Student: A phenylalanine sits just before the heme-attachment motif of this target, a cytochrome c domain-containing protein from Flavobacteriales. How does the minibinder meet it?

The target sequence is: MITKLTLGFTFLTAVYGFFSNKNSDYISKTNNITRIEQQQTPLQKSIAQGKEIYTDFCVQCHLANGKGNGTTFPPLDGSNWLKTKITESIHAVKYGQKGEIIVNQKKYNGIMPPMGLSDEEVADVMNYILNSWSNKSTKMITLKEVAAVKP

The 93-residue starting design is: MTKSLRMTMGDEEVTAEVTPYDDPDDPNLYLFTFTYDGETHEVIIKIDEEPEEIEIYDPEALKEMSRAERKAFMKAFHYLFLGGEVDDALLLQ

Predicted complex (target, then binder):
């Protein structure tokens, strides 16, 4: 049985093809699904697009869980470097990262090559990373912010 | 140095070769050549040994590629130089 709380006492059932007038049936469930999709904020849209970019370019090193490999590839999940150095993080995604950094009190001196992402793709993947796993951010990384980061 | 790789990415085969790039001003340049979806691409990379560093010398070449082509490059580059999980790859020495 579909257990749900809608905006009201609409009852959703597993019995398809039967709809009461405005009484909660399949139409109400469809409307709720549509309403949820229509409530997607610009940040949520950017996060969804960024997930695709992460899967294509980042997951090989940082893994699906964002934890990296514990040695050459630092964690993104729970990263103090990521949270406190947003501009440098954008720069690393746009232009690559080399040299020693300290992430959560551990040294990392690997190389992250640039991946040829557009500024929009950089913004989207940053928003995904900043809002994935244990990471939460209410600030949206914007295209203009990414464009302002130079070599 | 020379390196080569043959792997799969989905249903597509990716091959890559790394060969010296003759530049009289920089002996540490190499040509990263890869083939994906029937197209061949070249990226100049620089490999230093002290300190050990590997970088994309000509990143503009990446911007001319599609997302799928860049993904193929990054997967091949990762397997040859950066380490990480190997998925559906056959390495040719």
């Amino acid at each position: 049985m579909i257990t749900k709380l809608t905006l009201g006492f609409t009852f959703l059932t597993a019995v398809y093809g039967f709809f009461s007038n405005k009484n909660s049936d399949y139409i109400s469930k469809t409307n709720n699904i549509t309403r949820i999709e229509q409530q997607q904020t610009p940040l949520q849209k950017s996060i969804a697009q960024g997930k695709e970019i992460y899967t294509d370019f980042c997951v090989q090193c940082h893994l699906a869980n964002g934890k990296g490999n514990g040695t050459t590839f630092p964690p993104l999940d729970g990263s103090n470097w990521l949270k406190t150095k947003i501009t440098e993080s954008i720069h690393a995604v746009k232009y690559g990262q080399k040299g020693e950094i300290i992430v959560n009190q551990k040294k990392y001196n690997g190389i992250m090559p640039p991946m040829g992402l557009s500024d929009e793709e950089v913004a989207d993947v940053m928003n995904y990373i900043l809002n994935s796993w244990s990471n939460k951010s209410t600030k949206m990384i914007t295209l203009k912010e990414v464009a302002a980061v130079k070599p | 140095m020379t390196k080569s790789l043959r792997m799969t990415m989905g249903d597509e085969e990716v091959t890559a070769e790394v060969t010296p790039y003759d530049d009289p001003d920089d002996p540490n340049l190499y040509l990263f050549t890869f083939t994906y979806d029937g197209e061949t691409h070249e990226v100049i990379i620089k490999i230093d040994e002290e300190p050990e560093e590997i970088e994309i010398y000509d990143p503009e070449a990446l911007k001319e590629m599609s997302r799928a082509e860049r993904k193929a490059f990054m997967k091949a580059f990762h397997y040859l130089f950066l380490g990480g999980e190997v998925d559906d790859a056959l390495l040719l020495q």

Tutor: That is target F57, and R67 and R70 from the binder's second helix lie against it while pairing with target D56 and E121. Hydrophobic binder residues cover the target's nearby P113 to M115 loop. All structures and binding outcomes here come from computed models of the complex, not from measurements.

Student: The first round is L62Y/E85V. How does it fare?

Tutor: It ranks worse, so the start remains the working design. Binder L62, in the first helix, rests on target M115, while loop residue E85 has no steady partner. Tyrosine may fit poorly there, but the variant cannot be placed reliably, and either edit could be responsible.

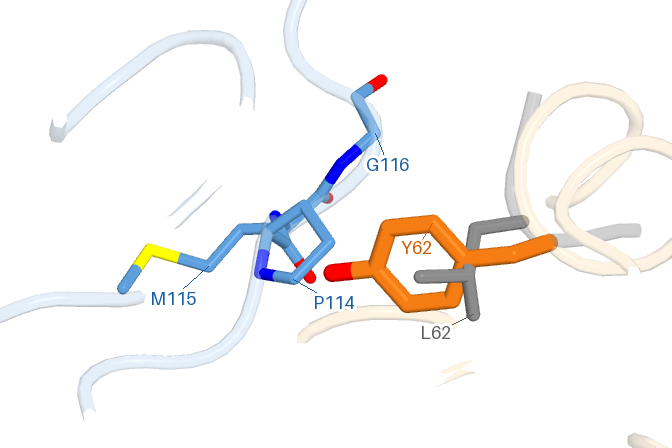
L62Y overlaid on the earlier pose near target P114, M115 and G116, with the old side chain gray, the new one orange and target residues blue. Throughout, dashed lines are the polar contacts of just the one model drawn; some don't hold up in repeat predictions, and the text doesn't count them.

Student: What about E52N in the binder?

Tutor: Predicted binding is improved, and the edit is kept. The loop glutamate only grazes target I111, and asparagine has no steady contact. Elsewhere, binder K75 gains a backbone hydrogen bond to target Q60, so the benefit may be indirect.

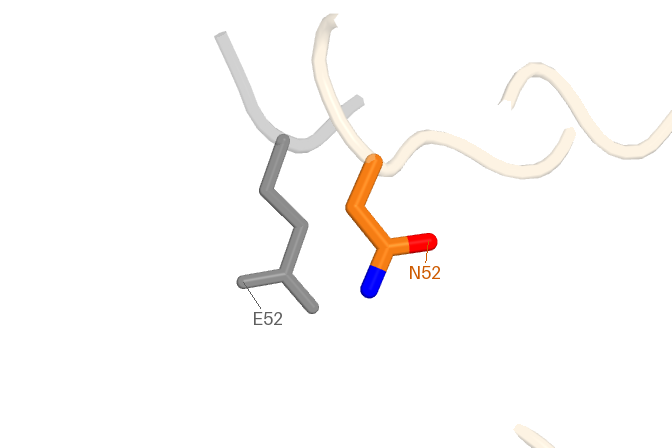
E52N, with no target residue close enough to be drawn.

Student: And I56V/R67F?

Tutor: The calculation disfavors it. Binder I56, on the fifth strand, just brushes target P113 and P114. Binder R67 lies along target E52, I53 and F57, hydrogen-bonds to the E52 backbone and forms salt bridges with E52 and D56. Phenylalanine cannot supply those polar interactions, a plausible cause, though the pose is uncertain and the edits come together.

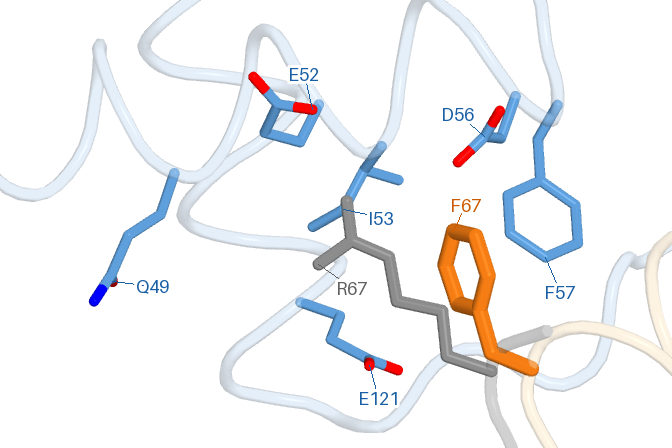
R67F among target E52, I53, D56 and F57.

Student: What does R67K do alone?

Tutor: It ranks worse, with no dependable pose. Lysine keeps the positive charge, so charge alone seems insufficient. Arginine's broad guanidinium group may be better at spanning the acidic residues of this target helix.

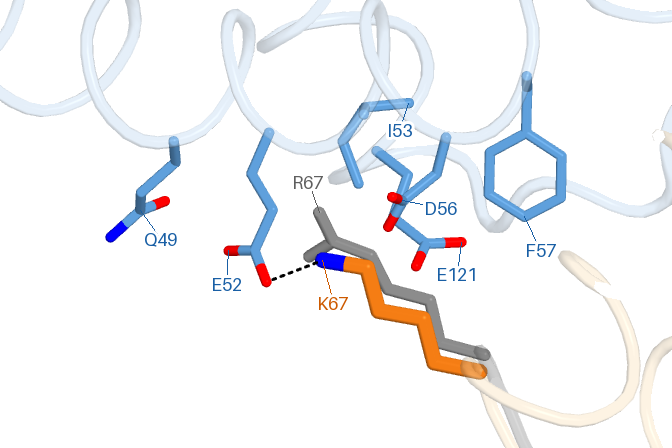
R67K beside target E52, I53, D56 and F57.

Student: How does I56N/F77V/E85D compare?

Tutor: It ranks far worse. In the working design, binder I56 and the second helix's F77 meet target P113, while the backbone of binder E85 hydrogen-bonds to target Q60. Smaller or more polar side chains may uncover the proline, but no reliable complex shows which edit matters.

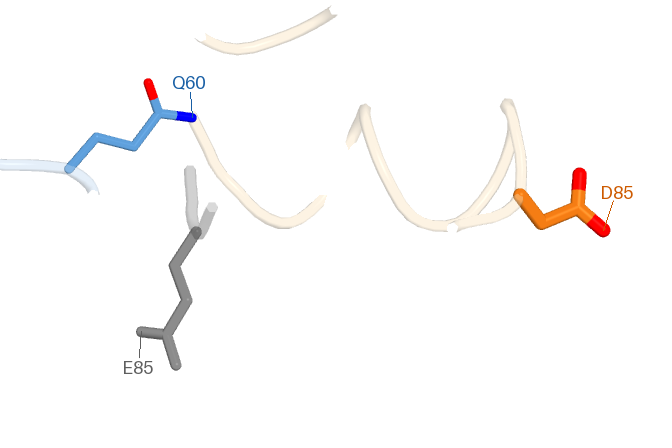
E85D laid onto the earlier pose, beside target Q60.

Student: What happens with P20K/H41Y/L82F?

Tutor: Predicted binding is sharply reduced, and the binder's placement is unclear. Its strand residues P20 and H41 have no steady target contact, whereas L82, in the second helix, sits on target P113. Phenylalanine might crowd that spot, or the strand edits might disturb the fold.

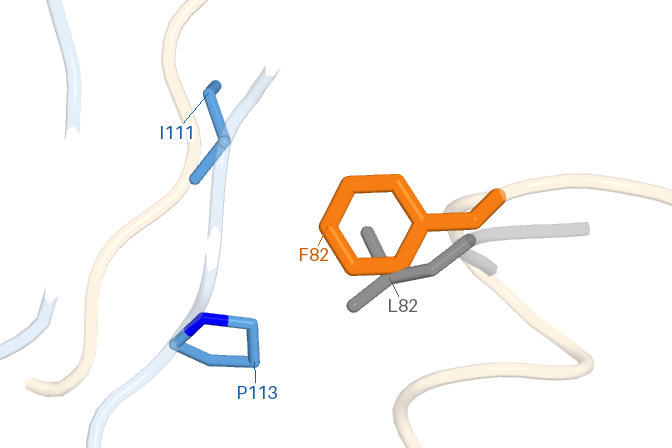
L82F near target I111 and P113.

Student: And the round with I56N/R70E?

Tutor: It is strongly disfavored, with no trustworthy pose. Binder R70 lies against target F57 and G116, hydrogen-bonds to the G116 backbone and pairs with E121. Glutamate would probably repel that acid. However, I56N puts a polar group by the target prolines and appears in both this loss and an earlier large one, so it may contribute.

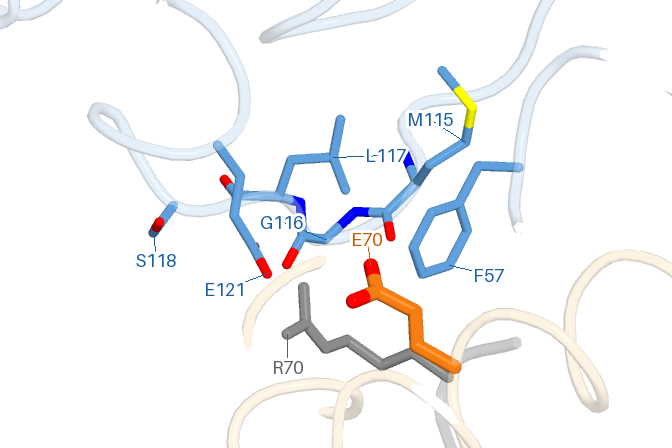
R70E superimposed on the earlier pose, with target F57, G116 and E121.

Student: What comes of K63M/L82D/G84S?

Tutor: This set is expected to hurt greatly. Beforehand, binder K63 in the first helix touches target G116, binder L82 covers target P113, and the binder's loop G84 skims target Q60 and C61. Aspartate against a proline ring is probably costly, but the new arrangement is unresolved and no edit is isolated.

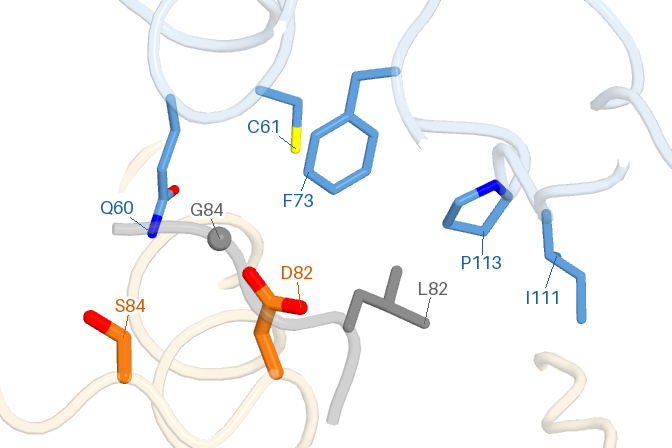
L82D/G84S overlaid on the earlier pose, near target Q60, C61 and P113.

Student: How about H78F/L90E?

Tutor: The modelled interface improves, and both edits join E52N in the working design. Binder H78, in the second helix, contacts target Q60 and C61; phenylalanine keeps both and also reaches P113. Aromatic rings pack well against proline, making this the likelier explanation. Binder loop position 90 has no steady contact either way, though its effect is not separated.

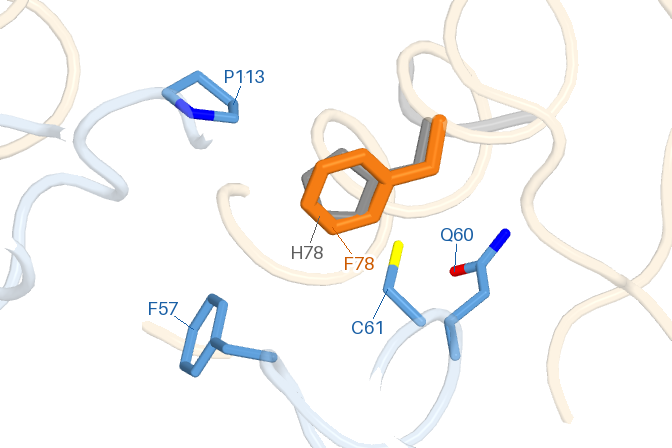
H78F among target F57, Q60, C61 and P113.

Student: What does L62A/K63Y do?

Tutor: It ranks worse. Binder L62 covers target M115 and G116, but alanine scarcely reaches G116. Tyrosine loses the contact that binder K63 makes with that glycine, and binder P59 comes off target P114. Together, the edits appear to loosen the first helix's hold on this loop.

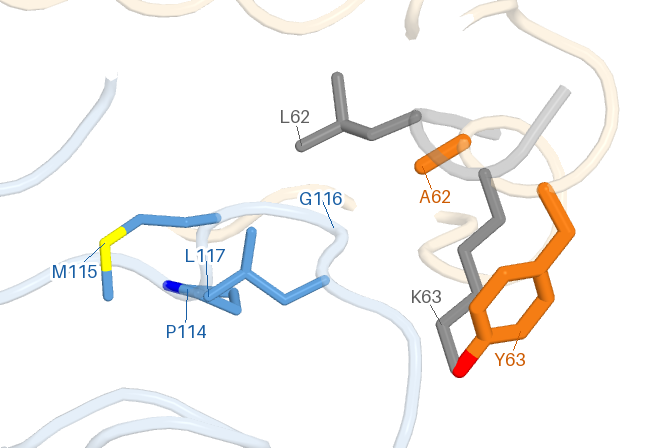
L62A/K63Y beside target P114, M115, G116 and L117.

Student: And E53D/R70K/K71A?

Tutor: It ranks far better, and all three are carried forward. In a binder loop, D53 touches target I111 more lightly than E53 does. Binder K70 keeps the arginine's contacts. Binder A71 gives up a salt bridge to target D56 but nestles against D56 and F57.

Elsewhere, binder R67 gains packing on target E121, binder F78 reaches target M115, and binder E85 pairs backbone to backbone with target Q60. Smaller side chains may let the helix settle more snugly, though this round cannot divide the credit.

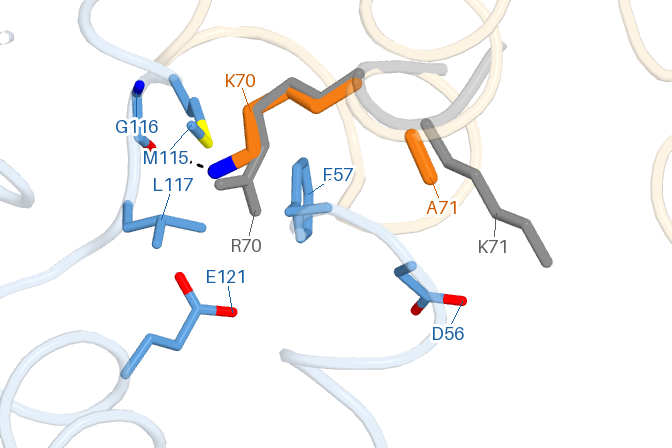
R70K/K71A with target D56, F57, G116 and E121.

Student: How does A71K/Q93N fare?

Tutor: Predicted binding is reduced. Binder K71 regains its salt bridge with target D56, but binder R67 stops packing against target E121. The binder's terminal residue 93 has no steady contact in either form, so I infer that a small residue at 71 is worth more than that charge pair.

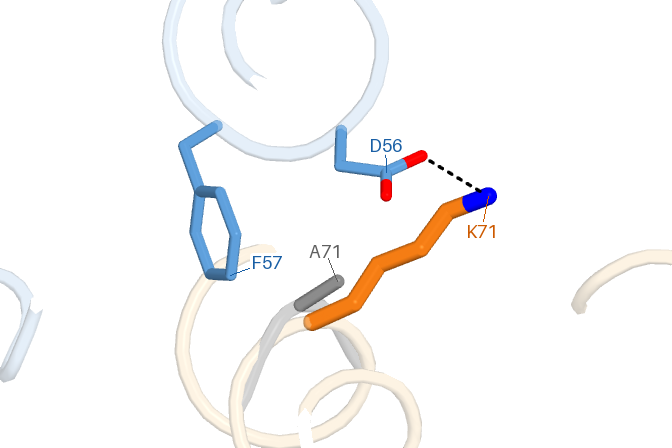
A71K facing target D56 and F57.

Student: What about K70R/A71K?

Tutor: The modelled interface deteriorates markedly. Binder R70 makes the same contacts as lysine, binder K71 and R67 gain salt bridges to target D56, and binder I56 meets target P114. Yet binder R67 loses its packing on target E121, binder M74 leaves target F57, and binder E85 loses its backbone bond to target Q60. Extra salt bridges apparently do not compensate for a poorer fit.

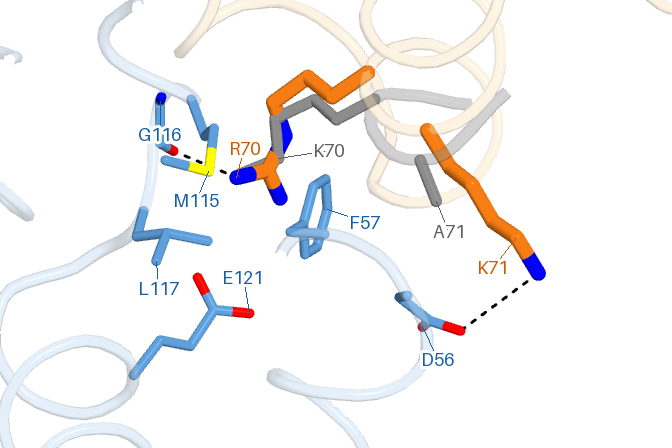
K70R/A71K near target D56, F57, G116 and E121.

Student: And K70R/K75L?

Tutor: It ranks far worse. Binder position 70 keeps its partners, but L75, in the same helix, retains only target Q60, losing lysine's contact with D56 and hydrogen bond to the T55 backbone. The pose shifts: binder F78 trades target P113 for F73, binder I56 gains target P114, and binder R67 and M74 lose the same packing as in the previous round. Either edit could drive this.

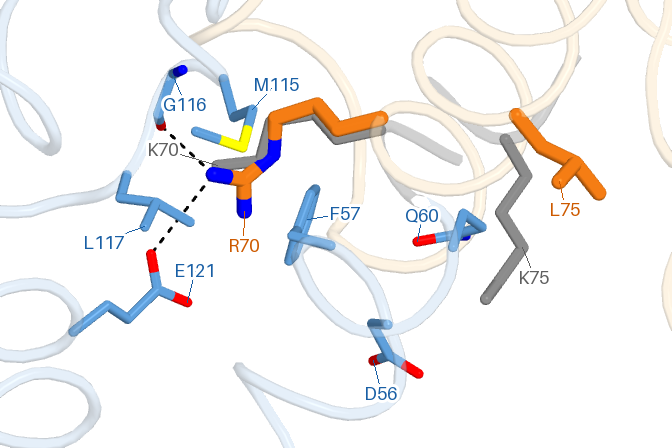
K70R/K75L with target D56, F57, Q60 and E121.

Student: What is the outcome of D23S/I56V/K70R?

Tutor: The calculation strongly disfavors it. Binder loop position 23 has no steady contact before or after, V56 loses isoleucine's light touch on the target prolines, and R70 keeps its polar bonds but no longer packs against target G116. Binder L62, R67 and M74 lose packing on target M115, E121 and P113, respectively. K70R recurs in these large losses, which implicates arginine, although it is never tested alone.

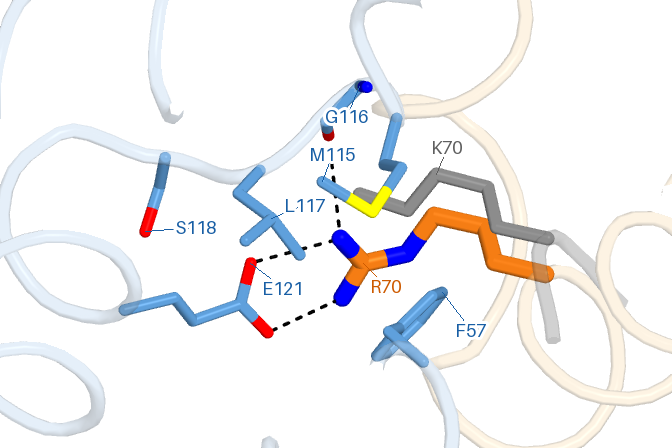
K70R beside target F57, M115, G116 and E121.

Student: What does E55M do?

Tutor: It is expected to hurt. Binder E55, on the fifth strand, forms a salt bridge with target K98, whereas methionine merely grazes target P113. Binder Y57 gains a hydrogen bond to the target P114 backbone, but binder L62 leaves target M115 and G116, and binder K70 loses its bridge to target E121. The glutamate's charge pair may help position the rest of the interface.

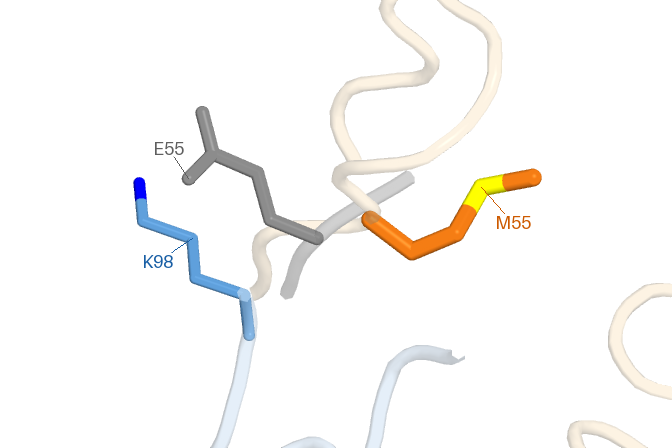
E55M near target K98.

Student: Which design is best overall?

Tutor: The one carrying E52N/E53D/R70K/K71A/H78F/L90E. It ranks far better than the start, and its interface is predicted with confidence.

Its sequence is: MTKSLRMTMGDEEVTAEVTPYDDPDDPNLYLFTFTYDGETHEVIIKIDEEPNDIEIYDPEALKEMSRAEKAAFMKAFFYLFLGGEVDDAELLQ

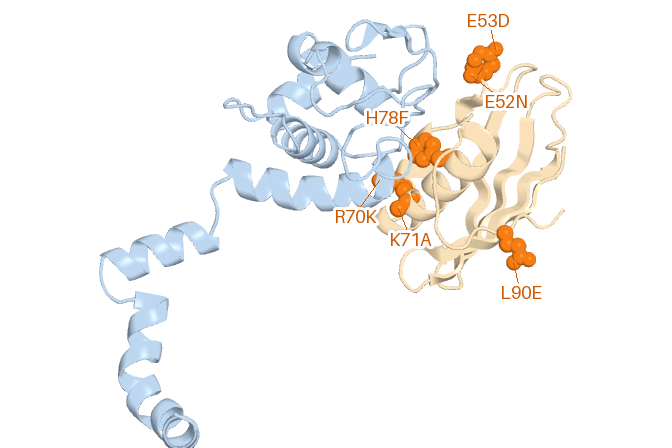
The whole final complex, with the target pale blue, the binder pale orange and side chains that differ from the start as orange spheres.

Student: So what does this target want from a binder?

Tutor: The predictions favor a helix with a nonpolar face against target P113, supplied by binder M74, F77, F78 and L82. Binder M74 and F78 also reach target M115, while L62 and K63 in the binder's first helix hold the loop around target G116.

Around that center, they favor particular charged side chains on the binder: arginine at 67 between target E52 and E121, lysine at 70 for target E121 and the G116 backbone, lysine at 75 for the target T55 backbone, and glutamate at 55 for target K98. At binder position 71, facing target D56 and F57, alanine appears preferable to a salt-bridging lysine.

Much of the evidence comes from combined edits, but the predictions argue against replacing binder R67 or E55, putting arginine or glutamate at 70, exchanging L62 for alanine or tyrosine, and shrinking or adding polarity to the side chains over target P113. They favor close packing over an extra salt bridge that disturbs it.